# Shaping a minibinder against a HAD-IIB family hydrolase

The target is a HAD-IIB family hydrolase from a Deltaproteobacteria bacterium.

Target sequence: MSGNAKRRLFPQNSTSSLIPSRLVIITDLDGTLLDQQTYSYEAAVPAIGKLKSLGVPLILCSSKTGGEISALWKELSLKDPFIVENGGAIYCPARYFPFSLPAFKSKRSFRVLELGTDVRTLRQVLAEAAADCHATVKSFGTMSVEEICALTGLMKDQATLARKREYDEPFLIDGGDRERLFRILIGKGLTVTHGDRFFHLLGSHSKGKAVRTLLDLYRQRDPSFVSVGLGDSANDLPFLMQVDRPVLVRKKDGSWDTEVTAAISGIERTRAVGPQGWREAVERILTEAGGSSL

Starting binder: MLRAQILFDDGRPYLFLVPPGGDPSIVLRLNREQFAAFMRFLQSGDNDEESLLEVLERTGLATEEVEKFLERVEER

Folding the sequences together gives this model.
Amino acid sequence: MSGNAKRRLFPQNSTSSLIPSRLVIITDLDGTLLDQQTYSYEAAVPAIGKLKSLGVPLILCSSKTGGEISALWKELSLKDPFIVENGGAIYCPARYFPFSLPAFKSKRSFRVLELGTDVRTLRQVLAEAAADCHATVKSFGTMSVEEICALTGLMKDQATLARKREYDEPFLIDGGDRERLFRILIGKGLTVTHGDRFFHLLGSHSKGKAVRTLLDLYRQRDPSFVSVGLGDSANDLPFLMQVDRPVLVRKKDGSWDTEVTAAISGIERTRAVGPQGWREAVERILTEAGGSSL
Amino acid sequence: MLRAQILFDDGRPYLFLVPPGGDPSIVLRLNREQFAAFMRFLQSGDNDEESLLEVLERTGLATEEVEKFLERVEER
């Protein structure tokens, strides 16, 4: 009778469920989950499906607006919180957490924590600062949808959503004393970040502060999870430095961001680019976390 | 009240040290090691002036000019 105990050489499945509920995935969009040129997530679909089937939260965290992110969020049939406009707000589906969220406000079907400064204030301060230092700026608040399309390559409907800013004002500096402009804005308590083409004027919020706040909520629910962060560039450093397992996705040009590799020594990197690299990393992480039960 | 931010200009990182109102201020170009140190400092949440001075000293950026600037800022 004991001689056939070896017929159970393959593992019983009772232990495989321990790992998936202990992961939280936070991801940037352009150049990470989305292809940088086409904005397609198709290469990532199999890994997204695995996360959803295992109940692993997938948190979108991006410079994109609430309109842009919620459209993608619905298209992907996600149910998890998301972070908009470089940490300007956290959108949490109603009743997502089993405890009250007293600092969050109701907004349609979401509970929303506003961390950022109202964009109308940002626009006013930007205009005043530019005038004070004789800088010439163009911002999303002063551009037409057509101008935004021309600068970004977005389709008109996408640019319309991108223009509906609440906490983040993208801008260009066409001339004048840009260093003095930055000094004035920073001196007023605002944050200036860089992106691929645009500077972003923010309040005192950041992707890092927003991710830390959301992870604290997850710790209230389950104190022993592992947070994973995926990004492709230096503007992701604020949140990549907040997670347990940061991952650097390879850029379209075949490189890894040198500022990220300098700031996070030994950061995990993908071999594939964009959403293919994203899939590579997520599948590897799920396998290591006992993803054989997938 | 002194604000520290890293901002890229023409692909190069700079540390802006800016008091309320924007003046006087100082802008320091960062090499790779200095960039990494200040990114960690800024993300740590312990961004008081004593900690800022420690990072400036450790990174070799606490020059006489920078120290005089910090003294002027403390004097208001």

All structures and binding effects described here come from computation rather than measurement.

## The first helix

For the mutant p.Phe35Tyr/p.Met39Arg/p.Asp46Glu, the predicted interface is far worse than that of the baseline, the best design so far and here the starting binder. Binder Phe35 packs against target Leu237 and Glu259, whereas Tyr35 finds no steady partner. Binder Arg39 trades methionine's packing on target Leu237 and Met241 for a salt bridge to target Glu259, and position 46 makes no lasting contact either way. The tyrosine hydroxyl may fit poorly, but no swap is tested alone.

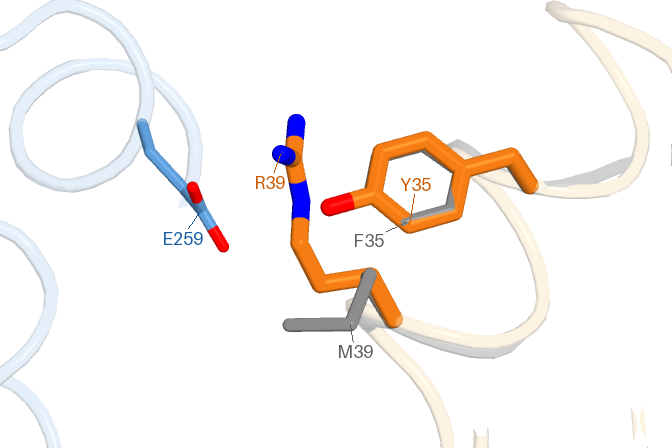
Swaps p.Met39Arg/p.Phe35Tyr near target Glu259, with the old binder laid onto the new pose, old side chains gray, new ones orange and target residues blue. In every panel, a dashed line is a polar contact in that particular model; the text follows the consensus of the predictions, so the two can differ.

The predicted affinity conferred by p.Phe35Tyr/p.Gln43Glu/p.Glu57Arg trails that of the baseline by a wide margin. The mutant cannot be placed confidently, so its contacts are unknown. In the baseline, binder Gln43 rests on target Pro238 and Met241, nonpolar neighbors that may suit a carboxylate badly, while Glu57 has no steady contact. Tyr35, shared with the previous mutant, is also a suspect.

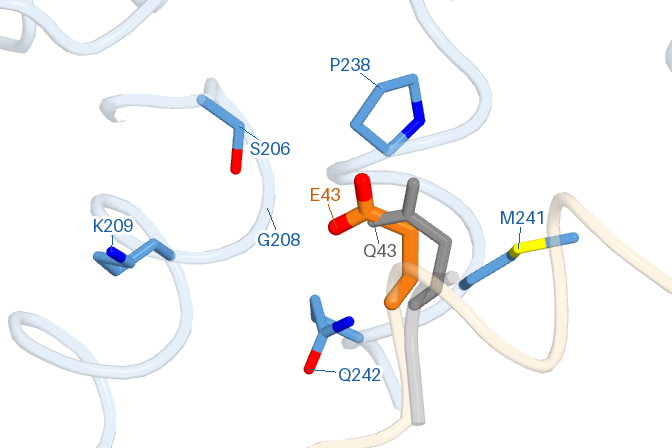
Swap p.Gln43Glu with target Lys209, Pro238, Met241 and Gln242.

## The first strand and its surroundings

The mutant p.Gln5Arg/p.Asp23Glu/p.Ser25Asn seems to diminish predicted affinity sharply. On the binder's first strand, Gln5 hydrogen-bonds to the backbone of target Leu190 and Val192 and packs against target Ile186 and Thr191. Arg5 keeps only the Ile186 contact, and nearby binder Arg3 loses its packing. Binder Glu23 preserves a salt bridge to target Arg180, and Asn25 adds contacts with target Arg183, so position 5 is the likeliest source of the loss.

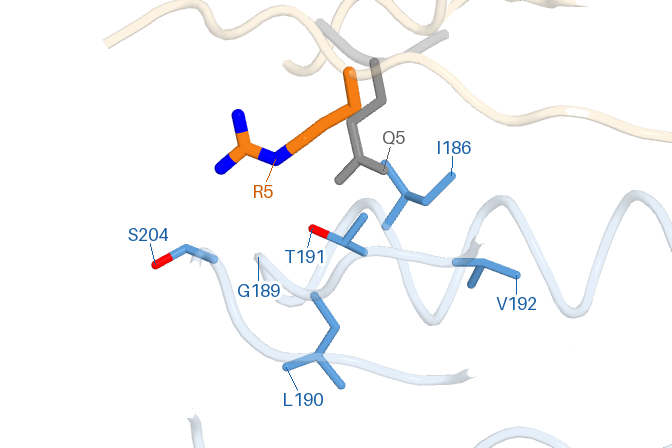
Swap p.Gln5Arg with target Ile186, Leu190, Thr191 and Val192.

Once p.Gln5Asn/p.Phe8Arg is introduced, the modeled interaction strengthens. The shorter amide of Asn5 gives up the bond to target Leu190 but keeps the one to Val192, along with its packing. Arg8 replaces phenylalanine's packing on target Ala234 and Glu259 with a salt bridge to Glu259, plausibly a better match for an acid. Either swap could be responsible, and both enter the baseline.

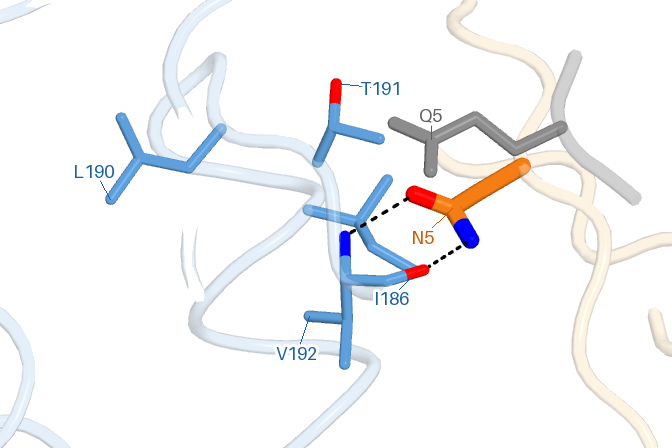
Swap p.Gln5Asn with target Ile186, Leu190, Thr191 and Val192.

## The first helix and the loops

The modeled complex suggests that p.Ser44Ala/p.Gly45Ala leaves binding about where the baseline has it. At the end of the binder's first helix, residue 44 only grazes the target as either serine or alanine. The new methyl of Ala45 lies against target Arg212, apparently to little effect. Neither swap is kept.

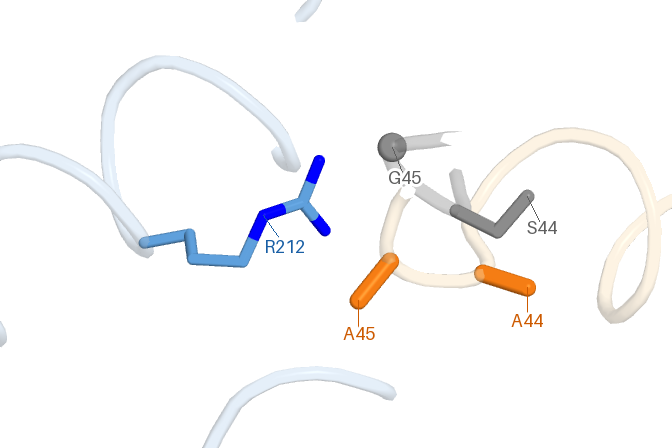
Swaps p.Ser44Ala/p.Gly45Ala beside target Arg212.

With p.Asp10Arg/p.Met39Arg applied, binding is predicted to be enhanced. Binder residue 39 leaves target Leu237, Pro238 and Met241 to form a salt bridge with target Glu259, while binder Arg8 loses that bridge and Phe35 loses its packing. In a binder loop, Arg10 lies against target Arg178 despite their like charges, where Asp10 has no steady contact. These mixed changes do not fully explain the gain. Both swaps are kept, and the earlier setback with Arg39 now looks dependent on its companion swaps or background.

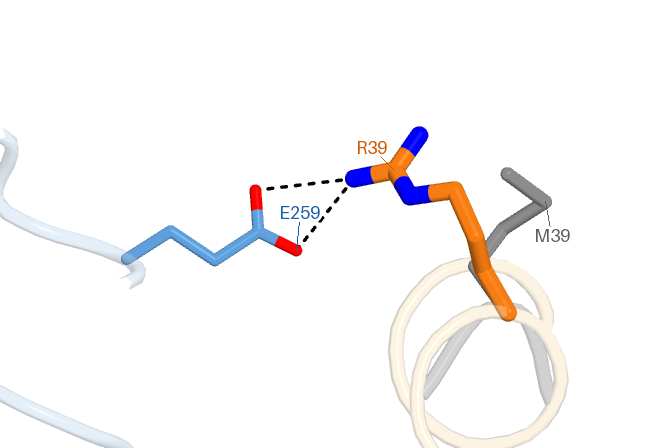
Swap p.Met39Arg near target Glu259, with the old binder laid onto the new pose.

## Around target Ile186 and Pro238

For p.Arg3Ala/p.Gly22Arg, the computed interface is likely worse than the baseline's. Binder Arg3 packs against target Ile186 and Gly189 and hydrogen-bonds to target Thr191 and nearby backbone, whereas Ala3 hardly reaches Ile186. Loop residue 22 remains marginal, but its neighbor Gly21 loses a backbone hydrogen bond to target Gly187. Lost bulk at position 3 or lost glycine flexibility could each account for the drop.

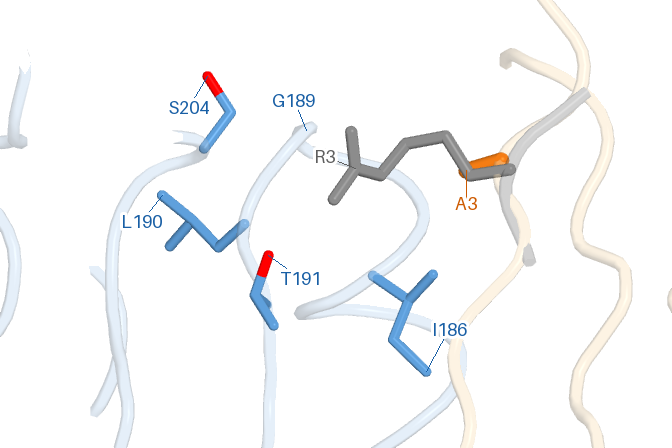
Swap p.Arg3Ala with target Ile186, Gly189, Leu190 and Thr191.

The expected affinity conferred by p.Pro19Ser/p.Ala36Gly/p.Gln43Ser exceeds that of the baseline. Binder residue 19 still only brushes target Gly187, and residue 36 has no steady contact before or after. Ser43 touches both target Leu237 and Pro238, where glutamine reaches only Pro238, and the backbone of binder Ser44 gains a hydrogen bond to target Gln242. Smaller side chains may let the helix settle closer, even as binder Arg3 loses its bonds to target Leu190 and Thr191. All three swaps are carried forward.

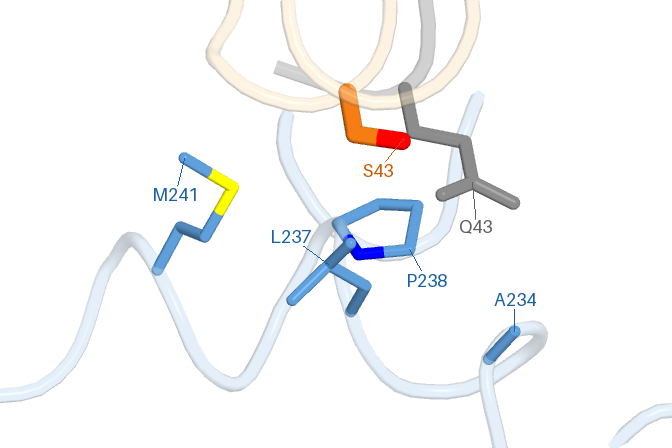
Swap p.Gln43Ser with target Ala234, Leu237, Pro238 and Met241.

## The face of the sheet

The mutant p.Asn5Gln/p.Arg8Ile seems to diminish computed affinity. Gln5 regains the backbone bond to target Leu190 and packing on target Thr191, while residue 8 skims target His194 and Phe199 in either form. Elsewhere, binder Asp9 loses its packing on target Phe182, and Ser44 its bond to target Gln242. The longer amide may shift the binder's seating, although the lost charge at position 8 could also matter.

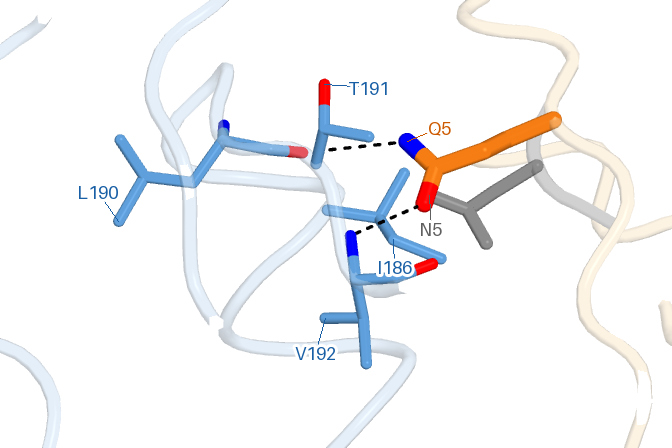
Swap p.Asn5Gln with target Ile186, Leu190, Thr191 and Val192.

Once p.Arg3Leu/p.Leu42Ile is introduced, the predicted interaction persists essentially unaltered. Leu3 still covers target Ile186, touching target Gly187 in place of Gly189, and binder residue 42 has no steady contact in either form. This suggests that position 3 needs packing bulk more than charge. The baseline stays.

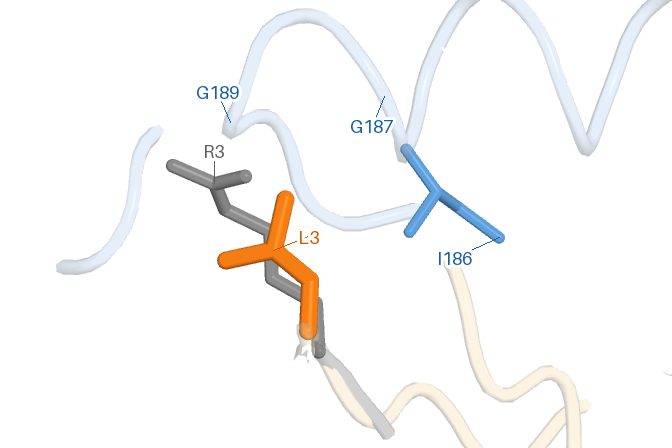
Swap p.Arg3Leu with target Ile186, Gly187 and Gly189.

Modeling suggests that p.Arg8Gly/p.Phe16Ala greatly loosens binding relative to the baseline. No reliable pose emerges. On the binder's second strand, Phe16 spans target Glu179, Phe182, Arg183 and Ile186, a surface that a methyl group cannot cover. Arg8 hardly contacts the target, so the missing ring is the likelier cause, though glycine may also destabilize the first strand.

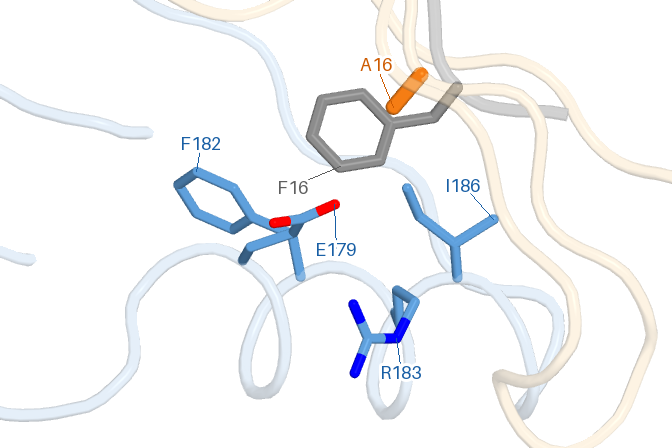
Swap p.Phe16Ala with target Glu179, Phe182, Arg183 and Ile186.

With p.Asp9Glu/p.Val27Ala applied, binding is expected to be much reduced. Glu9 retains the salt bridge to target Arg178 but loses aspartate's packing on target Phe182 and Phe199, and binder Arg10 leaves Arg178. On the third strand, Val27 rests against target Glu179, which Ala27 scarcely reaches. Both swaps preserve charge, so side-chain fit appears to matter here.

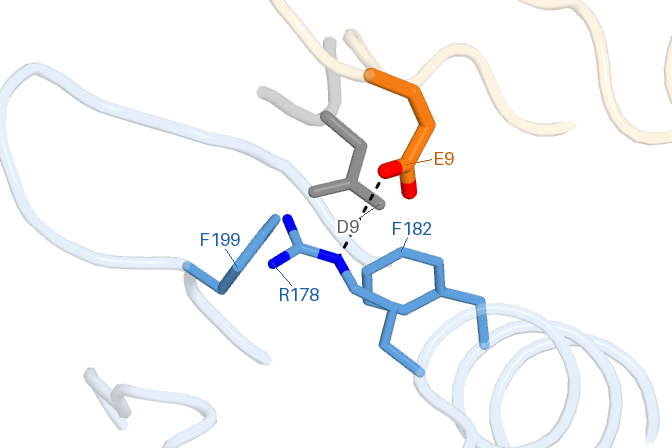
Swap p.Asp9Glu with target Arg178, Phe182 and Phe199.

## Around target Val192 and Gln242

For p.Asn5Ser/p.Pro20Ile/p.Ser44Arg, the predicted interface is likely worse than the baseline's. Ser5 still touches target Ile186 but seems too short to bond to the backbone of target Val192. Arg44 exchanges the hydrogen bond to target Gln242 for packing on Met241, and binder residue 20 stays peripheral. The lost bond at position 5 is a plausible cause, though it is not isolated.

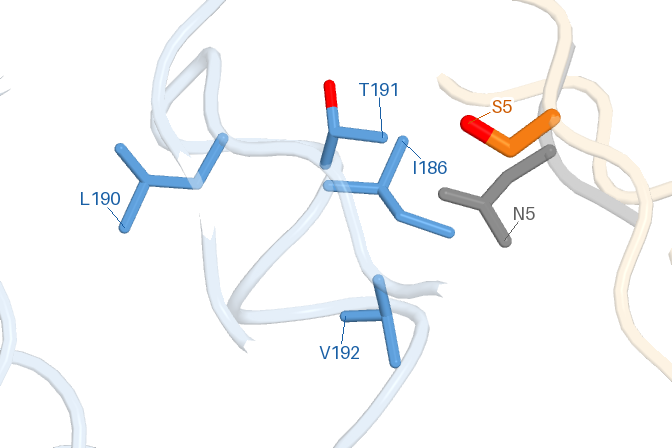
Swap p.Asn5Ser with target Ile186, Leu190, Thr191 and Val192.

The computed affinity conferred by p.Ser44Asn/p.Glu74Arg roughly equals that of the baseline. The backbone of binder residue 44 bonds to target Arg212 instead of Gln242, so the Gln242 bond appears dispensable. Residue 74, on the binder's third helix, makes no lasting contact with either charge. Neither swap is kept.

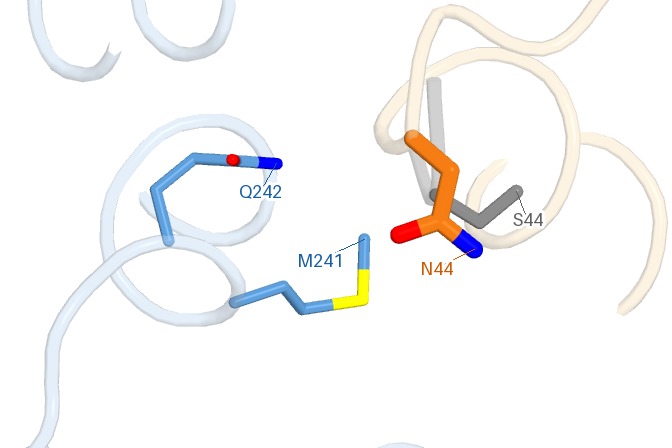
Swap p.Ser44Asn with target Met241 and Gln242.

The mutant p.Asn5Ser/p.Phe16His seems to diminish predicted affinity severely. Its pose is too uncertain to assign contacts. Serine removes the amide that bonds to target Val192, and histidine offers a smaller, more polar ring to target Phe182 and Ile186. The drop is larger than with the earlier Ser5 mutant, which points to His16 without proving its role.

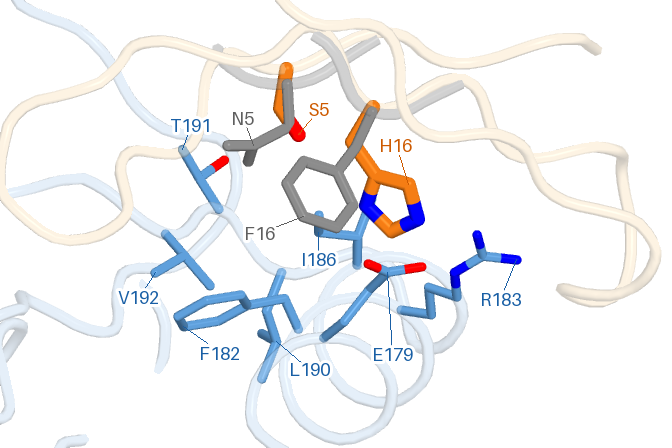
Swaps p.Phe16His/p.Asn5Ser near target Phe182, Arg183, Ile186 and Val192, with the mutant laid onto the earlier design's pose.

## The whole interface

The best design carries p.Gln5Asn/p.Phe8Arg/p.Asp10Arg/p.Pro19Ser/p.Ala36Gly/p.Met39Arg/p.Gln43Ser. It is predicted to bind far better than the starting binder, with a confidently modeled interface.

Final binder: MLRANILRDRGRPYLFLVSPGGDPSIVLRLNREQFGAFRRFLSSGDNDEESLLEVLERTGLATEEVEKFLERVEER

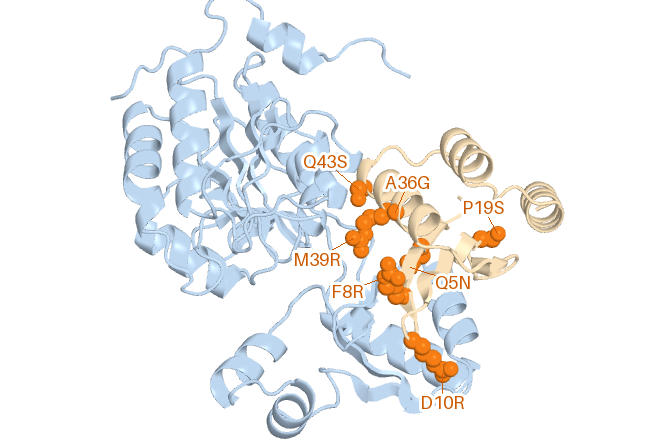
The final complex, with the target pale blue, the binder pale orange and side chains that differ from the start as orange spheres.

The predictions favor a binder sheet that covers target Phe182 and Ile186, using Phe16 with the nonpolar Leu7 and Val18 and a sizable side chain, arginine or leucine, at position 3. Around this patch they favor closely fitted partners: Asn5 for the backbone of target Val192, Asp9 for target Arg178 and Val27 for target Glu179. On the binder's first helix, they favor Arg39 facing target Glu259, in combination with loop residue Arg10, and a small Ser43 against target Leu237 and Pro238. Position 44 tolerates alanine or asparagine.

The predictions disfavor mutants with a small or polar residue at binder position 16, a side chain longer or shorter than asparagine at 5, glutamate at 9 or 43, alanine at 3 or 27, or tyrosine at 35. Because every mutant combines swaps, each of these preferences remains an inference.